Student: What is the target, and where does the binder sit on it?

Tutor: It is a bacterial protein containing a DUF1064 domain. The binder, a nanobody, covers a helix and the neighbouring strands and loops. All structures here, and all verdicts on binding, are computed rather than measured.

Student: The target sequence is: MIALKPSMRMRALGRLKQGERNKTEIAYEDDVLKPAMQAGEVLWYAFEPWKIRIGKNCFYTPDYAVLSRNGQLECHEVKGHPRIFMDDAKVKVRAASAVMPFRFLVAFPIPKNEGGGWRTVEY

The starting nanobody is: QVQLVESGGGLVQAGGSLRLSCAASGITVSSYSTAWYRQDPGKQRALVARIDYYAELEYDDSVKGRFTISRDNAKNTVHLQMNSLKPEDTAVYYCNALRWSTYSAYWGQGTQVTVSS

Computed backbone of the complex, before any changes:
Amino acid sequence: MIALKPSMRMRALGRLKQGERNKTEIAYEDDVLKPAMQAGEVLWYAFEPWKIRIGKNCFYTPDYAVLSRNGQLECHEVKGHPRIFMDDAKVKVRAASAVMPFRFLVAFPIPKNEGGGWRTVEY
Amino acid sequence: QVQLVESGGGLVQAGGSLRLSCAASGITVSSYSTAWYRQDPGKQRALVARIDYYAELEYDDSVKGRFTISRDNAKNTVHLQMNSLKPEDTAVYYCNALRWSTYSAYWGQGTQVTVSS
């Protein structure tokens, strides 16, 4: 008999397509989302489960969709550096935030020589 | 700057004890879910023990009854008392602090625990 862990079960149930994660997305999932699910503070998450229409023929695919313990749907975008986010993706996140009633969070790794970890900015 | 600094690791004989400490600066540990994770070479970090900001406790089954997590709010530290150590407890141990509302997550640099038979 194989007992499924909640995180494995929820990932399998929440995946709408099989996209590959980059190293930064894998790290965010491992450092933040998996611990949050294990603690019961995230009920479900999925990698790229949907596209959000943000205008005529304009779509935004968040890196993660997340359901928090309090029932809030959230979209998390993962970026390797703040400068990278300030270019292209920021416009799409702001546009999506303007049309959807979700929390939109962008997560950045903190450099190891500054203590490591992750911080977020909400839009 | 948030910083988590682990200490208290080292080499110990099987059956012995160690006490790991995690000194936090830049955050108040009682406002976070705080935990100890272990990492074996080539593997993902695995939860060992957690104390959340409601002070509820969670332990991996392999350490129940042997390890105790605690939080000292006055000193802003988190501890892992490790008793009855076994060679399979050998790993790098990491302190973690995670705040759910903001998804802020901090990890220490790790401290090596080695248990000799």
């Amino acid at each position: 008999m194989i007992a499924l862990k909640p995180s494995m079960r929820m990932r399998a149930l929440g995946r709408l397509k099989q996209g590959e994660r980059n190293k930064t997305e894998i790290a965010y999932e491992d450092d933040v989302l998996k611990p949050a699910m294990q603690a019961g503070e995230v009920l479900w998450y999925a990698f790229e489960p949907w596209k959000i229409r943000i205008g005529k023929n304009c779509f935004y695919t968040p890196d993660y969709a997340v359901l928090s313990r309090n029932g809030q749907l959230e979209c998390h975008e993962v970026k390797g550096h703040p400068r990278i986010f300030m270019d292209d993706a920021k416009v799409k996140v702001r546009a999506a935030s303007a049309v959807m009633p979700f929390r939109f969070l962008v997560a950045f790794p903190i450099p190891k020589n500054e203590g490591g970890g992750w911080r977020t900015v909400e839009y | 700057q948030v910083q988590l600094v682990e200490s208290g690791g080292g080499l110990v004989q099987a059956g012995g004890s160690l006490r790991l400490s995690c000194a936090a600066s830049g955050i108040t540990v009682s406002s976070y879910s705080t935990a100890w994770y272990r990492q074996d070479p080539g593997k993902q970090r695995a939860l060992v023990a957690r104390i959340d900001y409601y002070a509820e406790l969670e332990y991996d089954d392999s350490v129940k009854g042997r390890f105790t997590i605690s939080r000292d709010n006055a000193k802003n530290t988190v501890h892992l008392q490790m008793n009855s150590l076994k060679p399979e407890d050998t790993a790098v141990y990491y302190c973690n602090a995670l705040r759910w509302s903001t998804y802020s997550a901090y990890w220490g640099q790790g401290t090596q625990v080695t248990v000799s038979s």

Numbering runs sequentially along each chain, with no antibody scheme. The first round pairs L98E and A105R in CDR3. Binder Leu98 rests on target Ala36, and binder Ala105 shares a backbone hydrogen bond with target Trp118. Is this change favourable?

Tutor: No, it is predicted to be strongly unfavourable, and no reliable pose emerges. Two long, charged side chains may fit poorly here, though neither can be singled out. The start remains the running best.

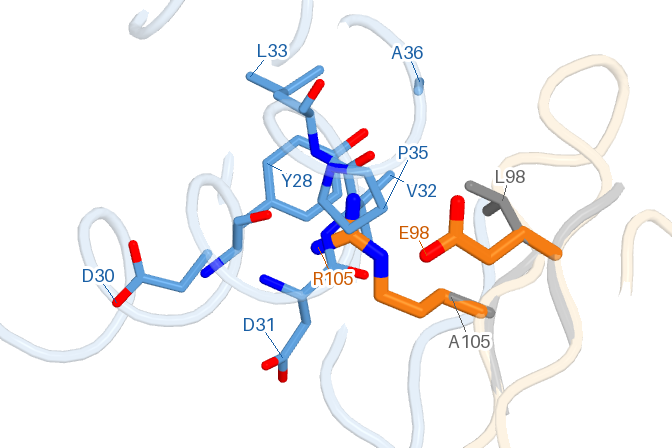
L98E and A105R laid onto the earlier pose near target Val32 and Ala36, with old side chains gray, new ones orange and target residues blue. Here and below, any dashes link polar atoms that lie close in one sampled model; some don't hold up in repeat predictions, and the text doesn't count them.

Student: Binder Tyr103 lies against target Val32, Val42, Glu74, His76 and Leu105, and hydrogen-bonds to Glu74. Would binding be better or worse after Y103W?

Tutor: Worse, by prediction, and the placement becomes uncertain. Tryptophan is bulkier and lacks the hydroxyl, so it probably suits this pocket less well.

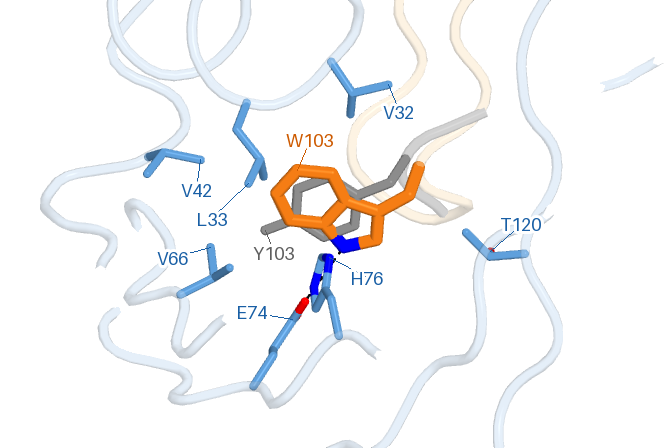
Y103W with target Val32, Val42, Glu74 and His76.

Student: Binder Tyr106 leans on target Ile110. Is Y106W a gain-of-affinity substitution?

Tutor: No, predicted affinity is about unchanged, so tyrosine stays. Tryptophan gives up Ile110 but touches target Gly117 and hydrogen-bonds to the Gly116 backbone, apparently an even trade.

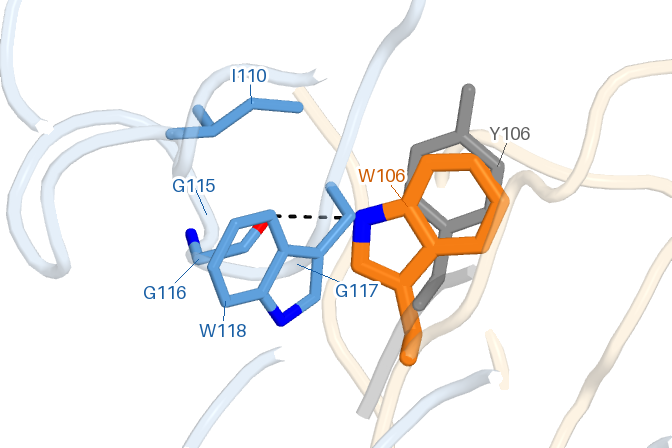
Y106W with target Ile110, Gly116 and Gly117.

Student: Binder Ser104 only grazes target Trp118. Would S104P count as affinity-maturing?

Tutor: No, it sharply erodes predicted affinity and leaves no dependable pose. Proline restricts the backbone and removes its NH, which may distort the loop right beside the bond from Ala105 to the target.

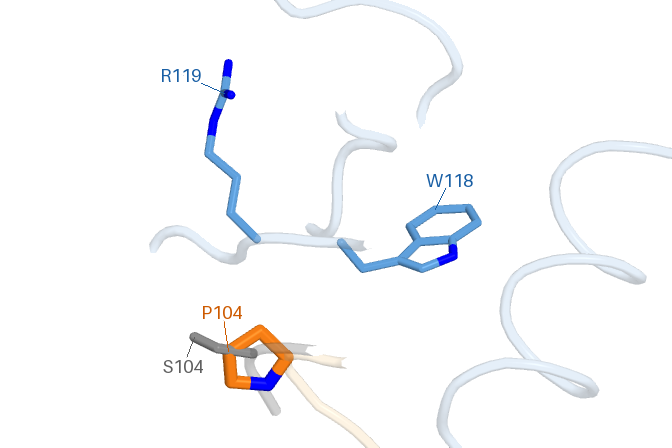
S104P laid onto the earlier pose beside target Trp118 and Arg119.

Student: Y103P with S104T replaces the pocket tyrosine and that lightly touching serine. Does this variant outperform the running best?

Tutor: No, it is expected to underperform badly, with no settled position on the target. Losing the ring and kinking the backbone are plausible causes, but threonine's share is unknown.

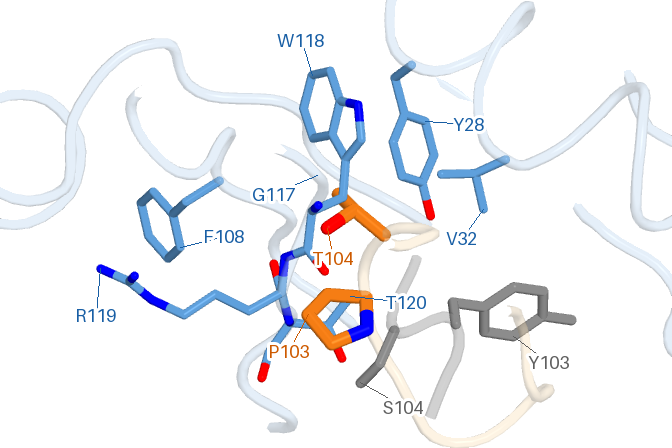
Y103P and S104T laid onto the earlier pose near target Val32, Trp118 and Thr120.

Student: Is A105Y favourable on its own, where the binder's backbone pairs with target Trp118?

Tutor: No, it is computed to be very unfavourable, and the pose is unresolved. A backbone bond needs a close approach, which a large ring probably obstructs.

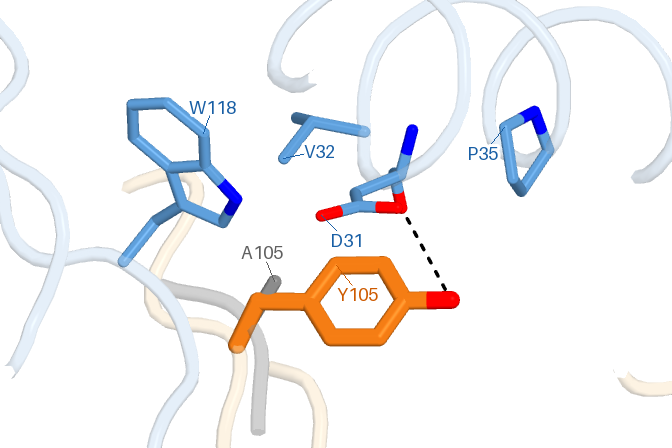
A105Y with target Asp31, Val32, Pro35 and Trp118.

Student: Would binding be better or worse with Y106I, replacing the ring on target Ile110?

Tutor: Worse, the prediction suggests, and no trustworthy pose supplies new contacts. Isoleucine is hydrophobic too, but may lack the reach and flat face of tyrosine or tryptophan.

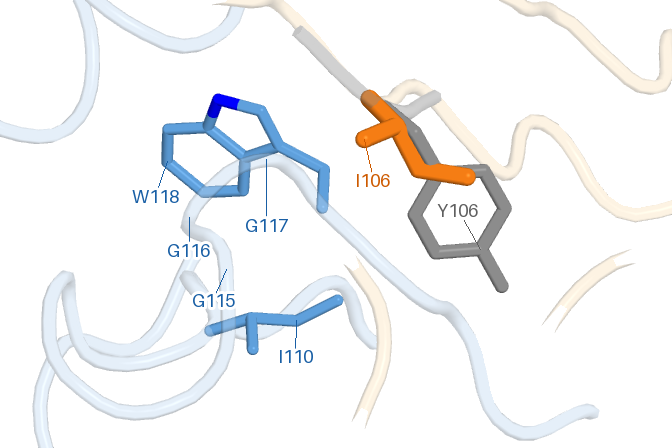
Y106I with target Ile110 and the Gly115 to Gly117 loop.

Student: L98W and Y103R alter the contact with target Ala36 and the pocket around Glu74. Do they gain affinity?

Tutor: No, predicted affinity falls steeply, and the docking is unreliable. Arginine could in principle pair with Glu74, but much of the pocket is nonpolar. Tryptophan might also crowd the helix, and the two effects cannot be separated.

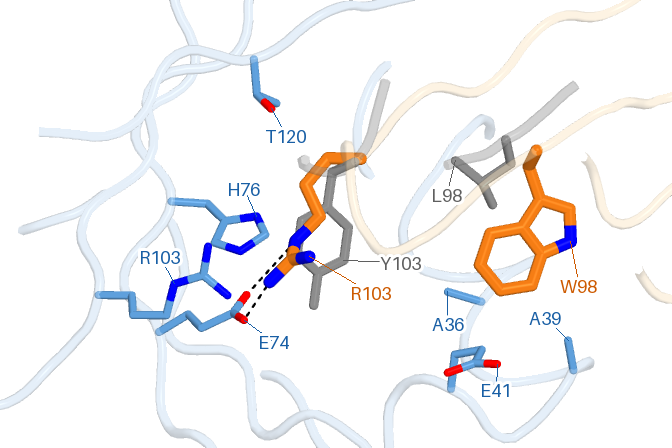
L98W and Y103R with target Ala36, Glu41, Glu74 and His76.

Student: Would Y106V, again at the contact with target Ile110, mature affinity?

Tutor: No, it erodes modelled affinity and gives no convincing pose. As with isoleucine, a short, branched side chain seems a poor stand-in for an aromatic ring.

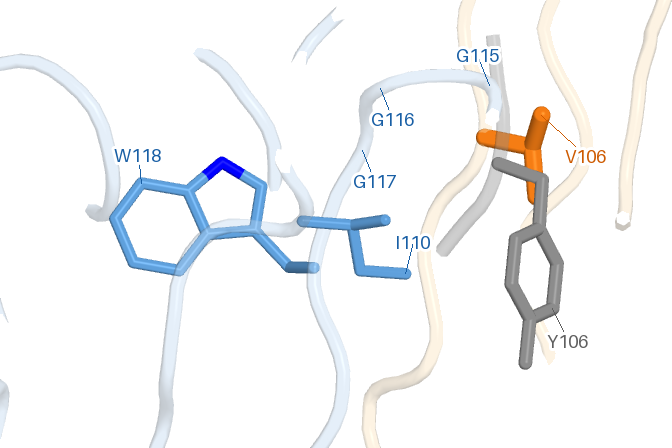
Y106V with target Ile110, Gly116 and Gly117.

Student: Y103L with A105Y changes the pocket residue and the one paired with target Trp118. Does it outperform the running best?

Tutor: No, it is predicted to do far worse, without a clear binding mode. A105Y was very damaging alone, so this says little about leucine.

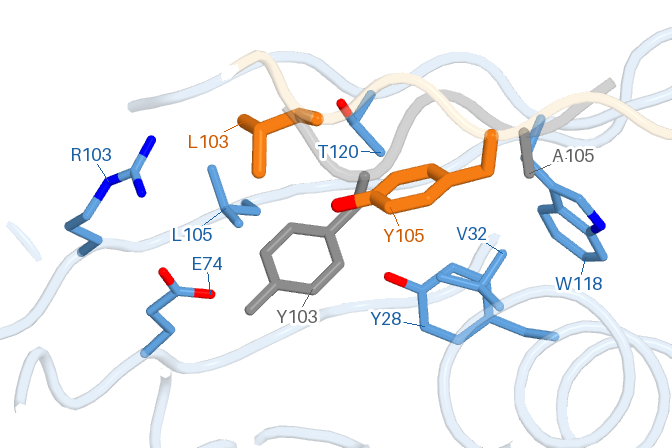
Y103L and A105Y with target Val32, Glu74, Leu105 and Trp118.

Student: Now Y103L, in the same pocket, comes with T102V. Binder Thr102 hydrogen-bonds to target Thr120 through backbone. Is this pair favourable?

Tutor: It is predicted to be neutral, so the start is still the running best. Leu103 touches target His76, Leu105 and Thr120 but makes no bond to Glu74, and Val102 merely brushes Thr120. The backbone bonds to target Arg103 and Trp118 go, as does the Ile110 contact. Meanwhile binder Tyr53 bonds to target Glu41, and binder Trp100 reaches target Leu33 and Val42. A shifted fit seems to offset the losses.

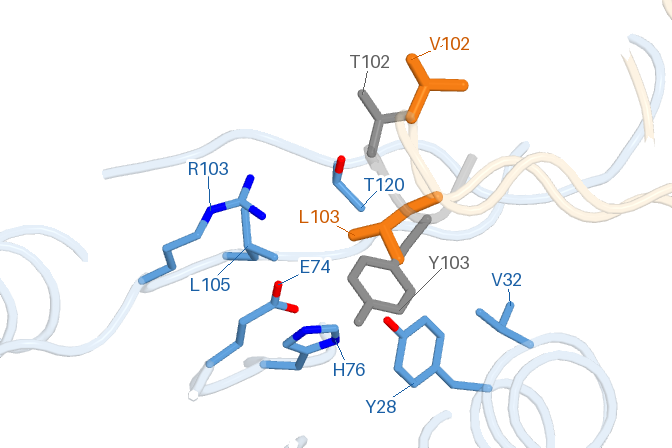
T102V and Y103L with target His76, Leu105 and Thr120.

Student: Binder Trp100 covers target Pro35, Ala36, Ala39 and Glu41. Would binding be better or worse after W100S?

Tutor: Far better, by prediction, and this becomes the running best. Serine retains only the Glu41 contact, while binder Ala105 now meets target Val32 and binder Tyr106 meets Gly117. The bulky ring may have kept the loop from settling, and a small polar residue is a reasonable neighbour for glutamate.

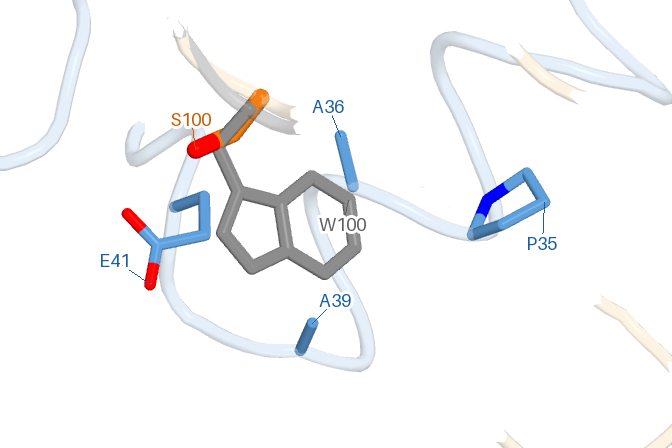
W100S with target Pro35, Ala36, Ala39 and Glu41.

Student: On that design, do S104A and A105S gain affinity? Ser104 skims target Trp118, while Ala105 bonds to its backbone and touches Val32.

Tutor: Yes, predicted affinity improves, and both carry forward. Ala104 still only skims Trp118. Ser105 keeps alanine's contacts and adds a hydrogen bond to the target Asp31 backbone, although binder Tyr106 slips off Ile110 and Gly117. A small hydroxyl may suit this tight spot, but neither substitution is tested alone.

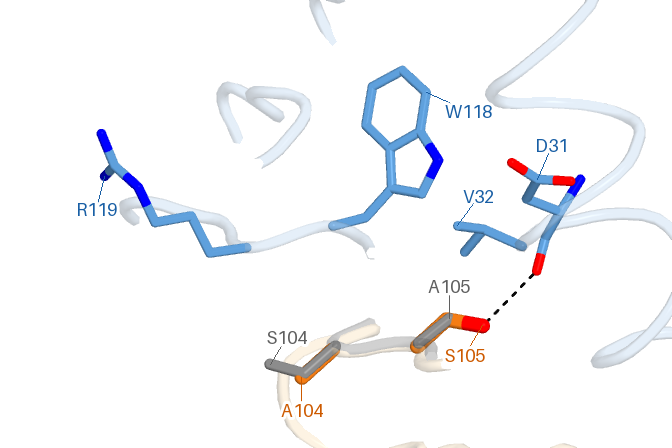
S104A and A105S with target Asp31, Val32 and Trp118.

Student: Binder Glu58, in CDR2, makes only marginal contact with target Gln38. Is E58K affinity-maturing?

Tutor: Yes, it matures predicted affinity and joins the running best. Lysine hydrogen-bonds to the Gln38 backbone, and binder Tyr37 now rests against Gln38 too. Carbonyls at the end of a helix tend to welcome a positive hydrogen-bond donor, which likely explains the gain.

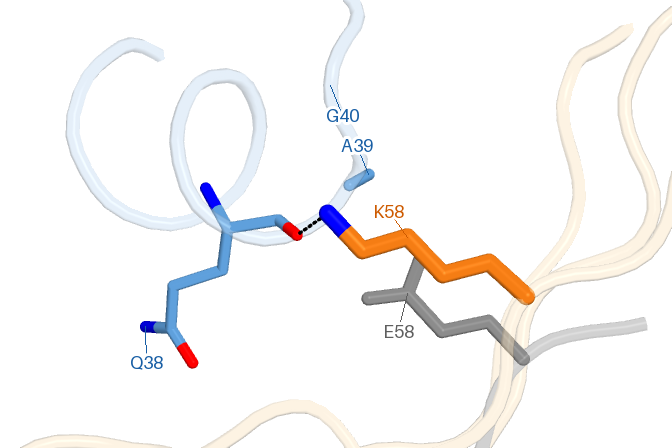
E58K with target Gln38, Ala39 and Gly40.

Student: Binder Tyr106 touches target Ile110 again in this design. Does Y106W outperform the running best here?

Tutor: No, they are expected to perform alike, so tyrosine is kept. Tryptophan holds Ile110, adds Gly117 and bonds to the Gly116 backbone. The contacts don't explain why that brings no gain.

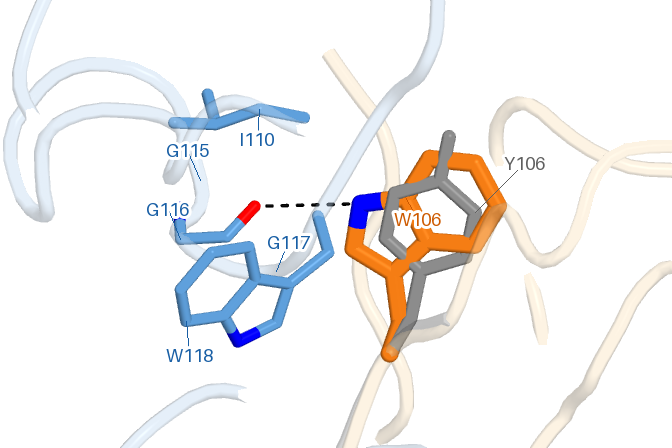
Y106W with target Ile110, Gly116 and Gly117.

Student: Is Y103E favourable, in the pocket where tyrosine bonds to target Glu74?

Tutor: No, it is predicted to be highly unfavourable, with no credible pose. It removes the ring and probably puts a negative charge beside Glu74, among nonpolar residues.

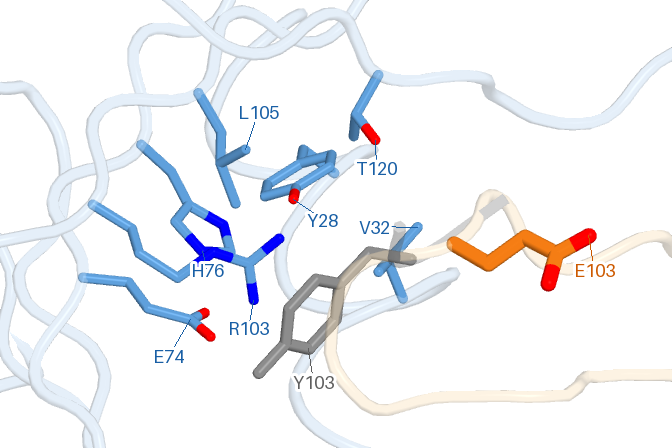
Y103E with target Val32, Glu74, His76 and Leu105.

Student: Which design is best overall?

Tutor: The one carrying W100S, S104A, A105S and E58K. It is predicted to bind far better than the start, with a confidently modelled interface, though the bond from binder Ser105 to target Asp31 does not persist in it.

Its sequence is: QVQLVESGGGLVQAGGSLRLSCAASGITVSSYSTAWYRQDPGKQRALVARIDYYAELKYDDSVKGRFTISRDNAKNTVHLQMNSLKPEDTAVYYCNALRSSTYASYWGQGTQVTVSS

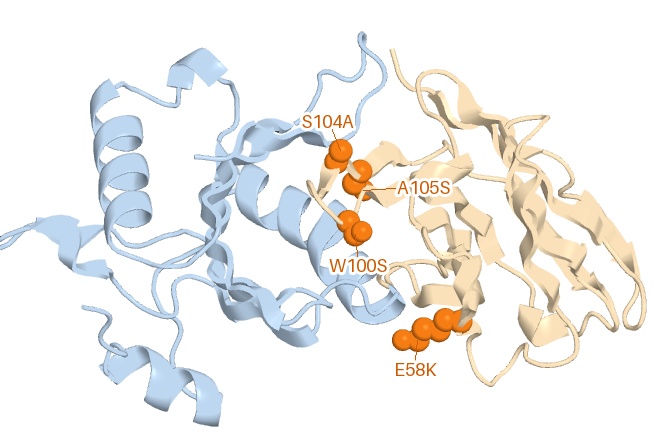
The whole final complex, with the target pale blue, the binder pale orange and side chains that differ from the start as orange spheres.

Student: What does this target want from a binder?

Tutor: The predictions favour a CDR3 held by backbone bonds, from binder Ser101, Thr102 and Ser105 to target Arg103, Thr120 and Trp118. They favour tyrosine at binder 103, filling the pocket and bonding to Glu74; leucine only breaks even, alongside T102V. They also favour a small polar residue at 100, small residues at 104 and 105, an aromatic ring at 106 and lysine at 58.

Around these, binder Tyr37, Leu98 and Trp107 lie on the target helix. Binder Arg45 forms a salt bridge with target Asp31, as binder Asp52 and Glu56 do with target Arg69, though of these supporting positions only 98 is varied, and never alone.

The predictions argue against tryptophan at 100, tryptophan or glutamate at 103, proline at 104, a large ring at 105, and isoleucine or valine at 106.